# Mutating a minibinder against a mycobacterial ESX-1 secretion-associated protein

The target was an ESX-1 secretion-associated protein from Mycobacterium, or possibly one domain of it. Its site was largely helical, with a hydrophobic patch beside a run of acidic side chains.

Target sequence: MYTDAALEQAVAEFAELDRVERIGETRGHLLTHLSDAVKALHKAASSLEQLRSNTVYDVEFVDGRDGRDVATFLDDSIRNTRAAYAVAHAVIDRETP

Starting binder, 63 residues: MSIIRSRIEAFVKDRRLYATVTVSDGRRPPRRVTIAFSPDATLPEMQAQVRRTAAEMRREARQ

The predicted pose of the binder on its target:
């Protein structure tokens, strides 16, 4: 038999459980999104490599300054996104029993 | 990998405690399960049941 106070406390405890579960869920979403971002950046890198190849040659991406800048920024983006994933994963692992 | 969202909502009706677990992937209609707890269940037992139910529903949503 439950008192009204005990029932109110139980509802509050379930609200806290929902909050905690949502944090864990959102952490998983962060890692998934970062992983997908890395995959998308690698696809862009593949397209850029083709534009710089003898197969699908585009002089603007081989010899042009702007093409070299695209390659530099893309490499930086991949490195930074991989780093963000690694840091986020380490933080999450440290806090998960 | 699909993005799965869940909610746990508890409520009282007729001096009994209930919890509804809702799971959605944002594409299909949400699945919803309501659990009516025994008056003899302890809070840890109720929470464990809800967590097991939610985990099962999330696994099914991924399939």
């Amino acid at each position: 038999m439950y008192t009204d106070a005990a029932l109110e406390q139980a509802v509050a405890e379930f609200a806290e459980l929902d909050r905690v579960e949502r944090i864990g869920e959102t952490r998983g979403h962060l890692l998934t999104h970062l992983s997908d971002a890395v995959k998308a950046l690698h696809k862009a890198a593949s397209s850029l490599e083709q534009l710089r190849s003898n197969t699908v040659y585009d002089v603007e991406f081989v010899d042009g300054r702007d093409g070299r800048d695209v390659a530099t920024f893309l490499d930086d983006s991949i490195r930074n996104t991989r780093a963000a994933y690694a840091v986020a994963h380490a933080v999450i692992d440290r806090e998960t029993p | 990998m699909s993005i799965i969202r869940s909610r746990i909502e508890a409520f009282v009706k007729d001096r009994r405690l209930y919890a509804t677990v809702t799971v959605s992937d944002g594409r299909r209609p949400p699945r919803r399960v309501t659990i009516a707890f025994s008056p003899d269940a302890t809070l840890p037992e109720m929470q464990a049941q809800v967590r097991r139910t939610a985990a099962e529903m999330r696994r099914e949503a991924r399939q």

The binder's first strand ran along the site, passing the target's His29, Glu25, Asp18, Phe14 and Leu7, while its helix lay against the target's Phe14, Leu17 and Glu21. All structures and binding effects described here were predicted, and none was measured. Mutations were always made in the binder. Each mutant was built on and compared with the baseline, the best design so far, and was carried forward only if it ranked better.

## The hydrophobic patch and the binder's N-terminus

The first mutant, with E9Q, S38D, Q47L and V50A, ranked about level with the starting design. Binder positions 9 and 38 had no steady target contact before or after. Leu47 kept the glutamine's packing against the target's Phe14 and Leu17 and added Glu13, while the smaller Ala50 still reached Phe14. The patch stayed covered, which may explain why little changed.

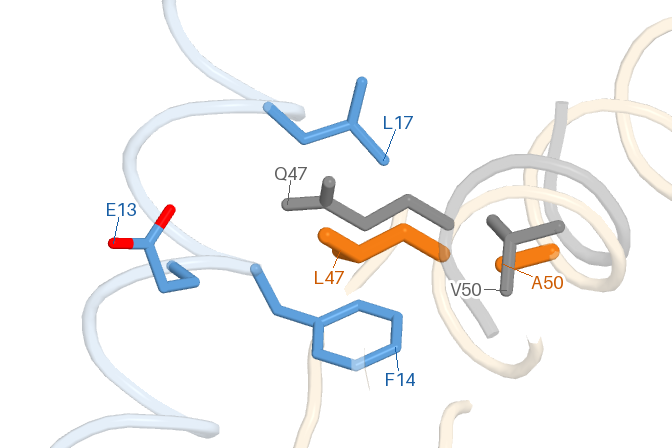
Q47L and V50A beside the target's Glu13, Phe14 and Leu17, with old side chains gray, new ones orange and target residues blue. Throughout, dashed lines are the polar contacts of just the one model drawn; the text goes by what most predictions agree on, which may be fewer bonds.

Combining M1S, I3V, R5H and L43V gave a mutant that outperformed the baseline in silico and replaced it. Where the binder's Met1 had made no steady contact, Ser1 formed backbone and side-chain hydrogen bonds with the target's Asp36. The other three positions kept their partners. Elsewhere, the binder's Ile8 gained packing on the target's Phe14, and its Gln47 hydrogen-bonded to the backbone of the target's Glu13. Anchoring the N-terminus plausibly helped, but no single mutation could be credited.

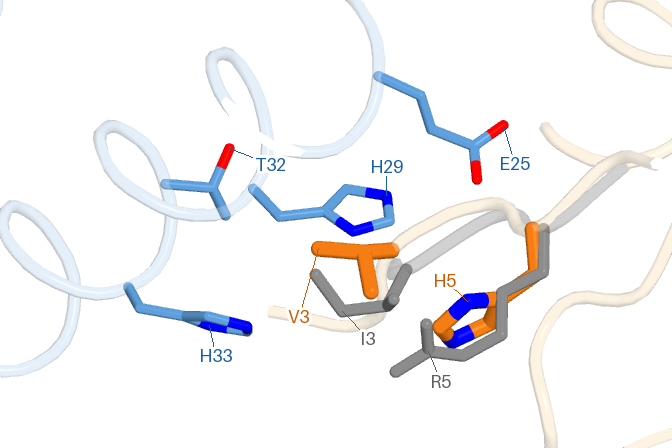
I3V and R5H with the target's Glu25, His29, Thr32 and His33.

With I8F, V12G, L17E and Q47I, the design ranked far worse and had no reliable predicted binding mode. In the baseline, the binder's Ile8 lay on the target's Phe14, Leu17 and Asp18, its Val12 on Leu7, and its Leu17 on Ala10. Adding bulk, removing a side chain and introducing a charge along one largely hydrophobic surface could each have contributed.

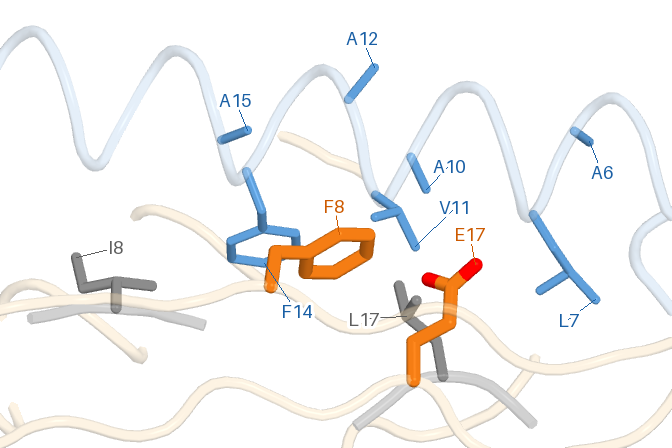
I8F and L17E, overlaid on the baseline pose, near the target's Leu7, Ala10, Val11 and Phe14.

The mutant carrying S1M, V3L, H5R and V43L underperformed in silico. It restored three starting residues and put leucine at position 3. Leu3, Arg5 and Leu43 kept their predecessors' packing, but Met1 lost both hydrogen bonds to the target's Asp36. The binder's recently gained Ile8 and Gln47 contacts also disappeared, supporting the idea that this group of interactions had been useful.

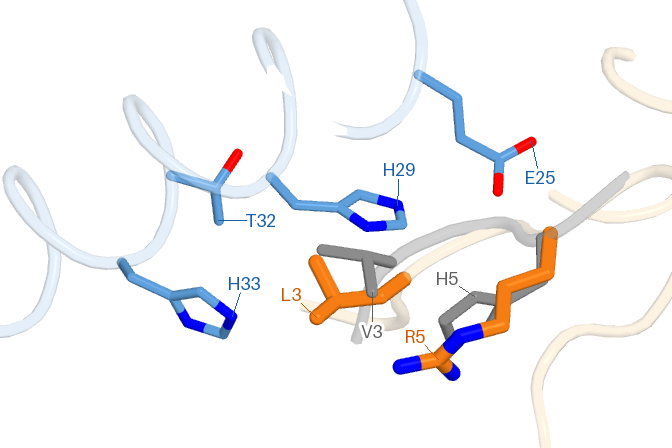
V3L and H5R alongside the target's Glu25, His29, Thr32 and His33.

## The acidic stretch and the edges of the site

On its own, A54K ranked better and became the baseline. Ala54, in the binder's helix, had made no steady contact, whereas the long, positive lysine formed a salt bridge with the target's Glu21. The binder's Arg58, one turn along, also gained a salt bridge with the target's Glu25. The improvement probably came from matching this acidic surface with opposite charge.

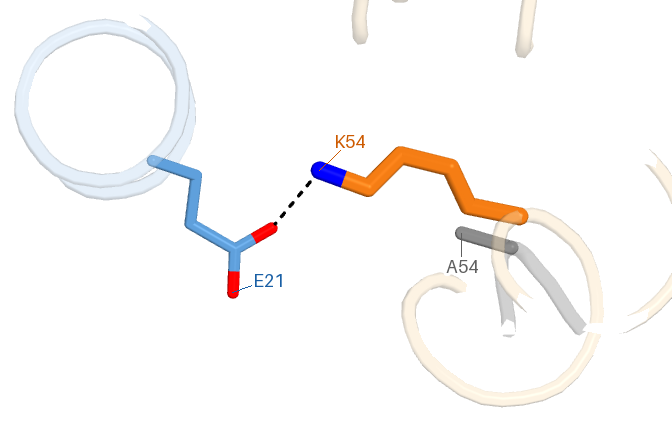
A54K and the target's Glu21.

S1R left the ranking essentially unchanged. Arginine gave up the serine's side-chain hydrogen bond to the target's Asp36 but kept the backbone one. It also packed against the target's Thr32, while coming close to the like-charged Lys39. Either these effects offset each other or the serine hydroxyl mattered little.

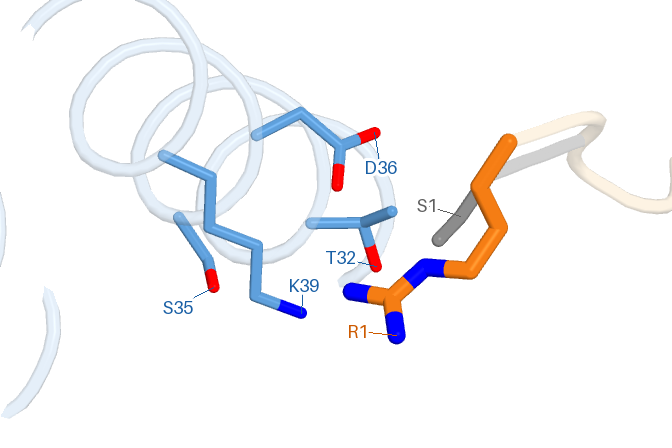
S1R among the target's Thr32, Ser35, Asp36 and Lys39.

Together, V3I, R15K, L17Y and V43F underperformed by a wide margin in silico. Ile3 and Phe43 kept the same partners, but Lys15 lost the salt bridge that the binder's Arg15 had made with the target's Asp4. Tyr17 hydrogen-bonded to the backbone of the target's Ala10 and extended its packing to Val11 and Phe14. Meanwhile the binder's Ile8 came off Phe14 and its Ala10 came off Val11, so the new contacts may have displaced better ones.

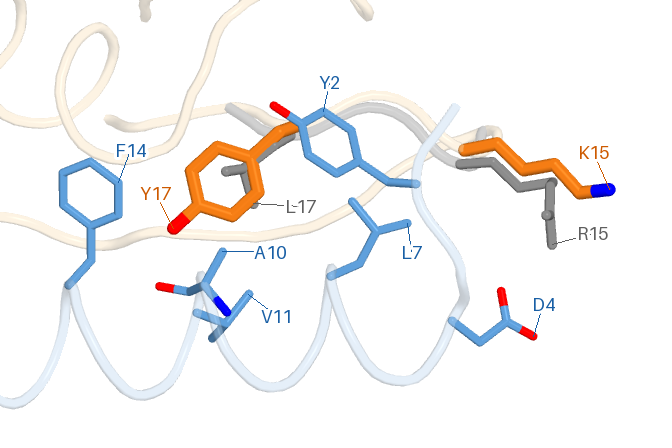
L17Y and R15K with the target's Asp4, Leu7, Ala10, Val11 and Phe14.

A mutant bearing V3R, S6R, I8F and Q47P ranked far worse, with no dependable predicted complex. The binder's Val3 had packed on the target's His29, Thr32 and His33, its Ser6 had hydrogen-bonded to Glu25, and its Ile8 and Gln47 had covered Phe14 and Leu17. Larger side chains may not have fitted, and proline, which lacks a backbone amide hydrogen, could have disrupted the helix.

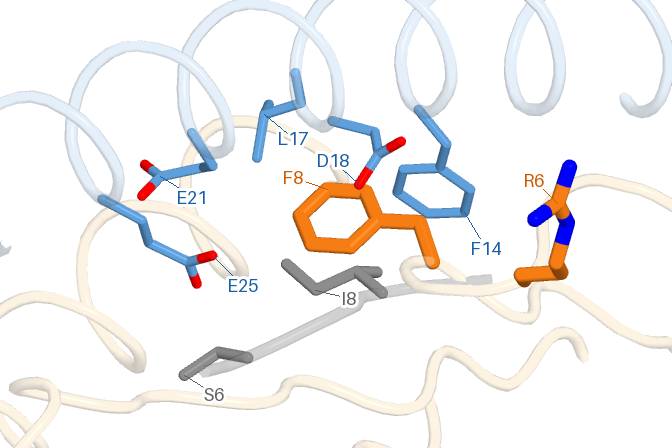
I8F and S6R facing the target's Phe14, Leu17, Asp18, Glu21 and Glu25.

The combination of I4L, A41E, R51E and R58Q ranked about the same as the baseline. Leu4 kept the backbone hydrogen bond to the target's His29, while Glu41 lost the one to Tyr2. The salt bridges from binder positions 51 and 58 both vanished, and Glu51 sat near the target's negative Glu21. The binder's Pro39 gained packing on Tyr2, but the contacts did not really explain why so many losses were tolerated.

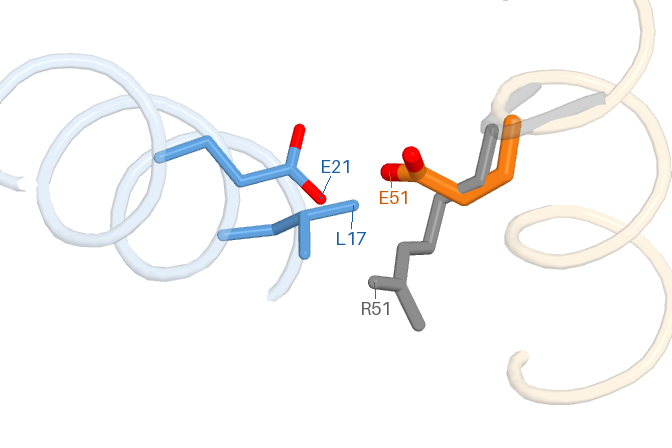
R51E next to the target's Leu17 and Glu21.

## The binder's loop, helix and first strand

R15I alone ranked far worse, and its placement on the target was uncertain. In the baseline, this binder loop residue formed a salt bridge with the target's Asp4. Isoleucine could not do so, and its branched, hydrophobic side chain may also have suited the loop or its polar surroundings poorly. This mutant could not distinguish between those explanations.

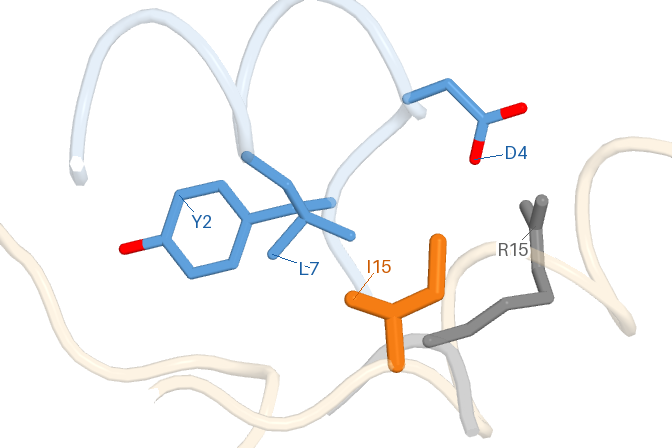
R15I, superimposed on the baseline pose, with the target's Tyr2, Asp4 and Leu7.

Q47I neither outperformed nor underperformed in silico. Isoleucine still packed on the target's Phe14 but lost the glutamine's contact with Leu17 and its hydrogen bond to the Glu13 backbone. Some packing by the binder's Ile8 and Val43 went too. Those contacts therefore seemed dispensable here, and Q47I by itself could not account for the earlier drop alongside I8F, V12G and L17E.

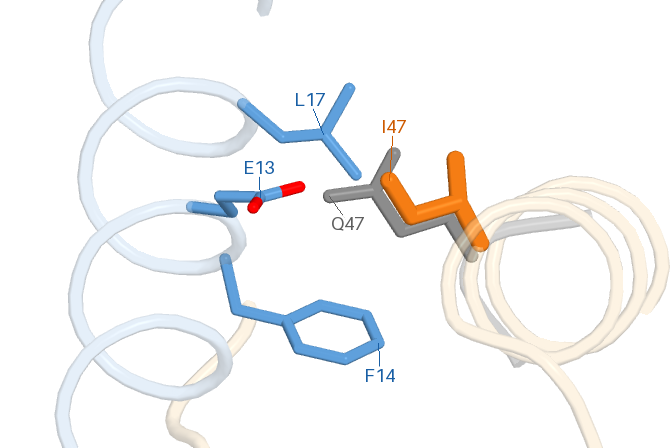
Q47I against the target's Glu13, Phe14 and Leu17.

Reversing a charge with K54E made the design rank worse. The salt bridge to the target's Glu21 gave way to two carboxylates lying close together. Lysine had thus ranked above both alanine and glutamate at binder position 54, as expected if attraction to Glu21 was what helped.

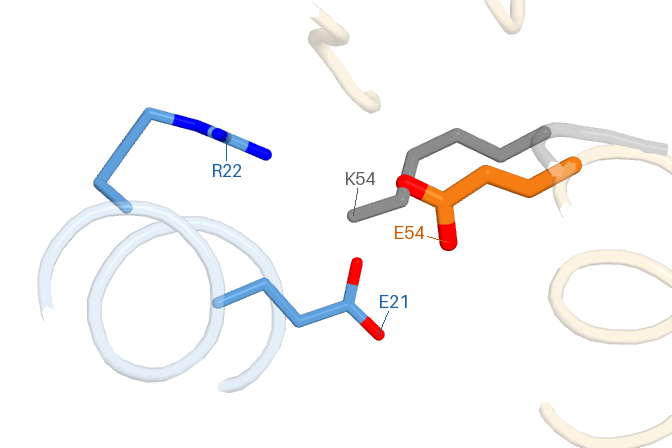
K54E near the target's Glu21 and Arg22.

The mutant with S6T, A10L, F37M and P39V underperformed severely in silico and yielded no trustworthy bound arrangement. The binder's Ser6 had bonded to the target's Glu25, its Ala10 had fitted against Val11 and Phe14, and its Phe37 had also met Phe14. Its Pro39 had only grazed the target's N-terminus. Crowding by leucine or loss of the aromatic ring were plausible causes, though neither was tested alone.

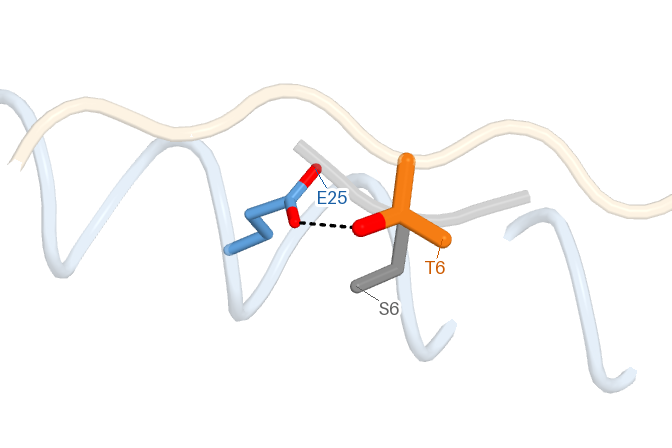
S6T and the target's Glu25.

The single mutation S6D ranked far below the baseline. Serine, in the binder's first strand, had hydrogen-bonded to the target's Glu25 through both backbone and side chain. Aspartate lost both bonds and set a negative charge against that glutamate. The binder's Ser1 also lost its backbone bond to the target's Asp36, and its Val3 left Thr32 and His33, suggesting that local repulsion had loosened the whole N-terminal segment.

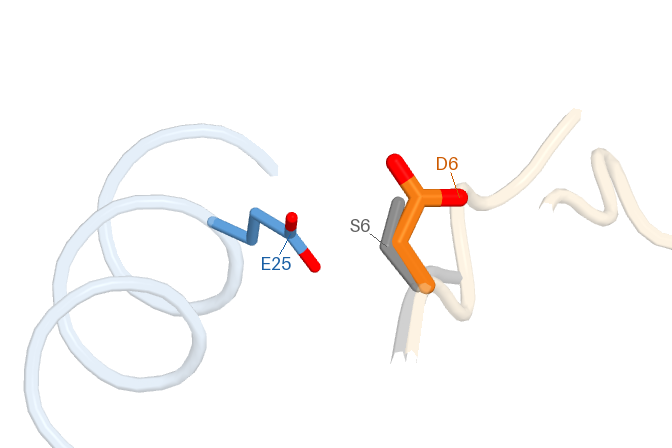
S6D beside the target's Glu25.

## Around the target's first helical turns

Tested alone, L17Y ranked far worse. The binder's leucine had packed on the target's Ala10, and tyrosine added Leu7. Yet, as in the earlier mutant containing L17Y, the binder's Ile8 lost the target's Phe14 and its Ala10 lost Val11. The larger, polar-tipped ring probably disturbed the neighboring fit, and it could have been enough to cause that earlier drop.

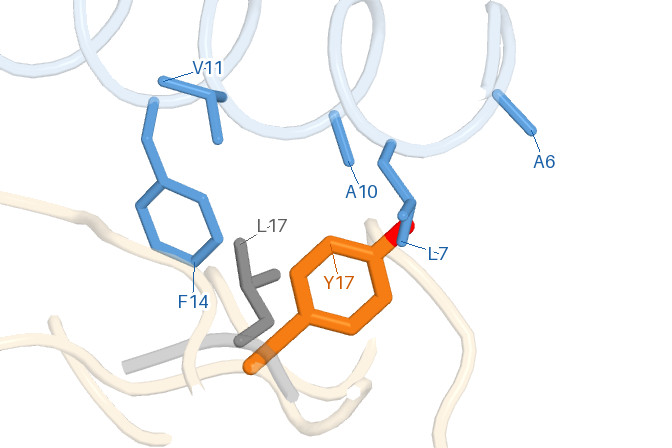
L17Y with the target's Ala6, Leu7, Ala10, Val11 and Phe14.

S1L, M46D, Q47N and R51K jointly underperformed by a large margin in silico, leaving the binding mode unresolved. The binder's Met46 had packed against the target's Tyr2 and Phe14, so aspartate put a charge where a hydrophobic side chain had served. That made it a reasonable suspect, although the baseline's contacts with the target's Asp36, Glu13 and Glu21 were also at stake.

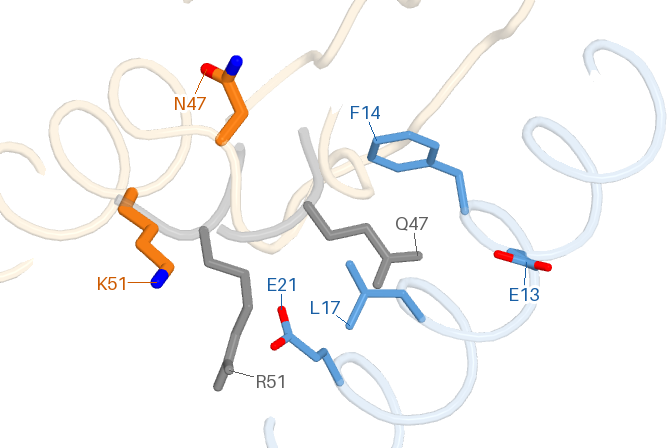
Q47N and R51K, placed on the baseline pose, by the target's Glu13, Phe14, Leu17 and Glu21.

With R15N, the ranking held steady. Asparagine lost the salt bridge to the target's Asp4 and only brushed Tyr2, Asp4 and Leu7. The bridge was apparently not essential, so the large drop with R15I more likely reflected isoleucine's shape or hydrophobicity in this binder loop.

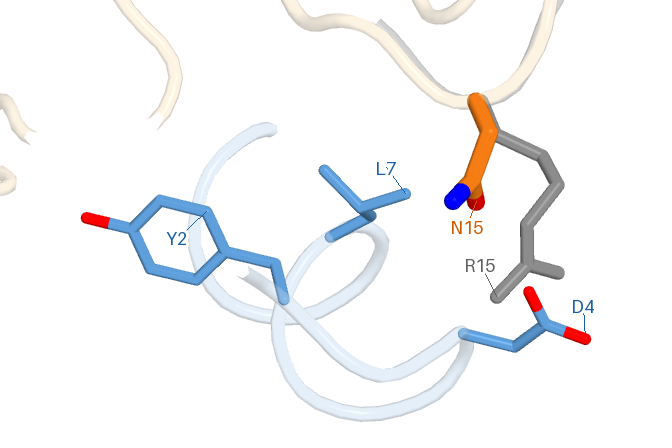
R15N near the target's Tyr2, Asp4 and Leu7.

Introducing R7H, A10T, L17A and A41R made the design rank far worse, and no convincing complex was predicted. The binder's Arg7 had lain near the target's like-charged Arg22, and its Ala41 had made a backbone bond to Tyr2. Enlarging the binder's Ala10 while shrinking its Leu17 may have spoiled the fit against the target's Ala10, Val11 and Phe14, but the four effects could not be separated.

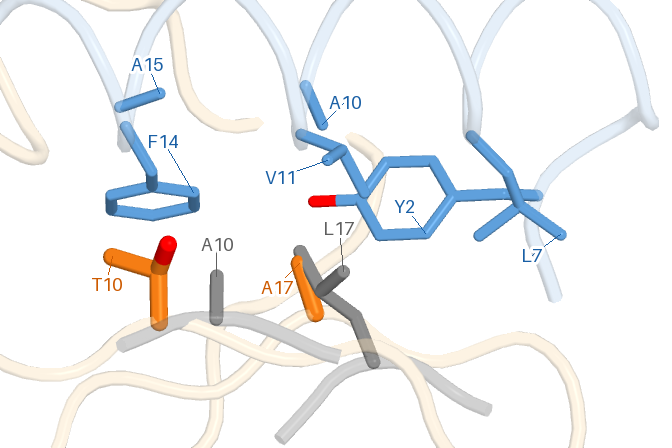
L17A and A10T with the target's Leu7, Ala10, Val11 and Phe14.

V12F ranked on a par with the baseline. Valine, in the binder's first strand, had packed only on the target's Leu7, whereas phenylalanine also reached Glu8 and Val11. This position seemed to have room for a ring, but the broader contact brought no predicted advantage.

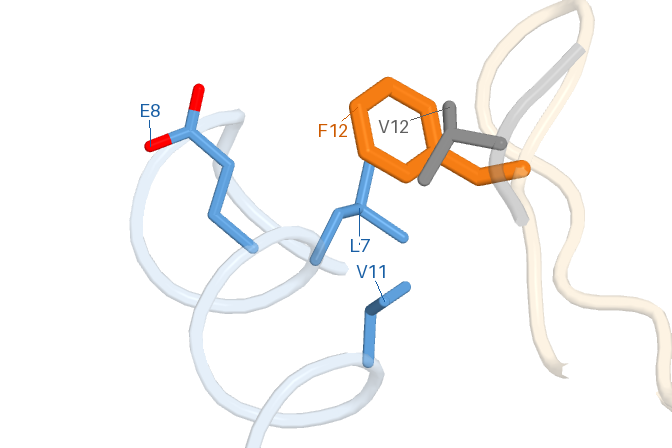
V12F against the target's Leu7, Glu8 and Val11.

## The interface as a whole

The best design carried M1S, I3V, R5H, L43V and A54K. It ranked far better than the starting binder, and its interface was predicted with confidence.

Final sequence: SSVIHSRIEAFVKDRRLYATVTVSDGRRPPRRVTIAFSPDATVPEMQAQVRRTKAEMRREARQ

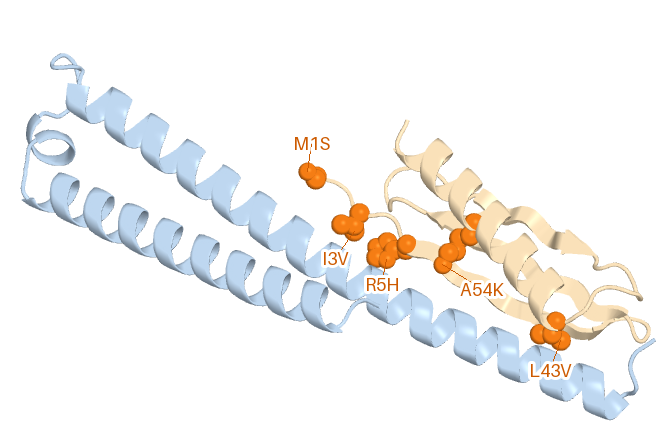
The final complex, with the target pale blue, the binder pale orange and the side chains that differ from the start shown as orange spheres.

The predictions favored close hydrophobic packing around the target's Ala10, Val11, Phe14 and Leu17, supplied by the binder's Ile8, Ala10, Leu17, Phe37, Met46 and Val50. Leucine was clearly preferred to tyrosine at binder position 17. Keeping isoleucine at 8, a small residue at 10 and a nonpolar one at 46 looked prudent, though that evidence came only from combined mutations.

Along the acidic stretch, the predictions favored a small hydrogen-bond donor, serine, at binder position 6 facing the target's Glu25, and a positive lysine at 54 facing Glu21. They also favored Ser1, Val3, His5 and Val43 as a group, with the N-terminal backbone reaching the target's Asp36. Binder position 15 accepted the polar arginine or asparagine, while 12, 47, 51 and 58 showed some latitude. The clearest things to avoid were negative charge at binder positions 6 and 54, isoleucine at 15 and tyrosine at 17.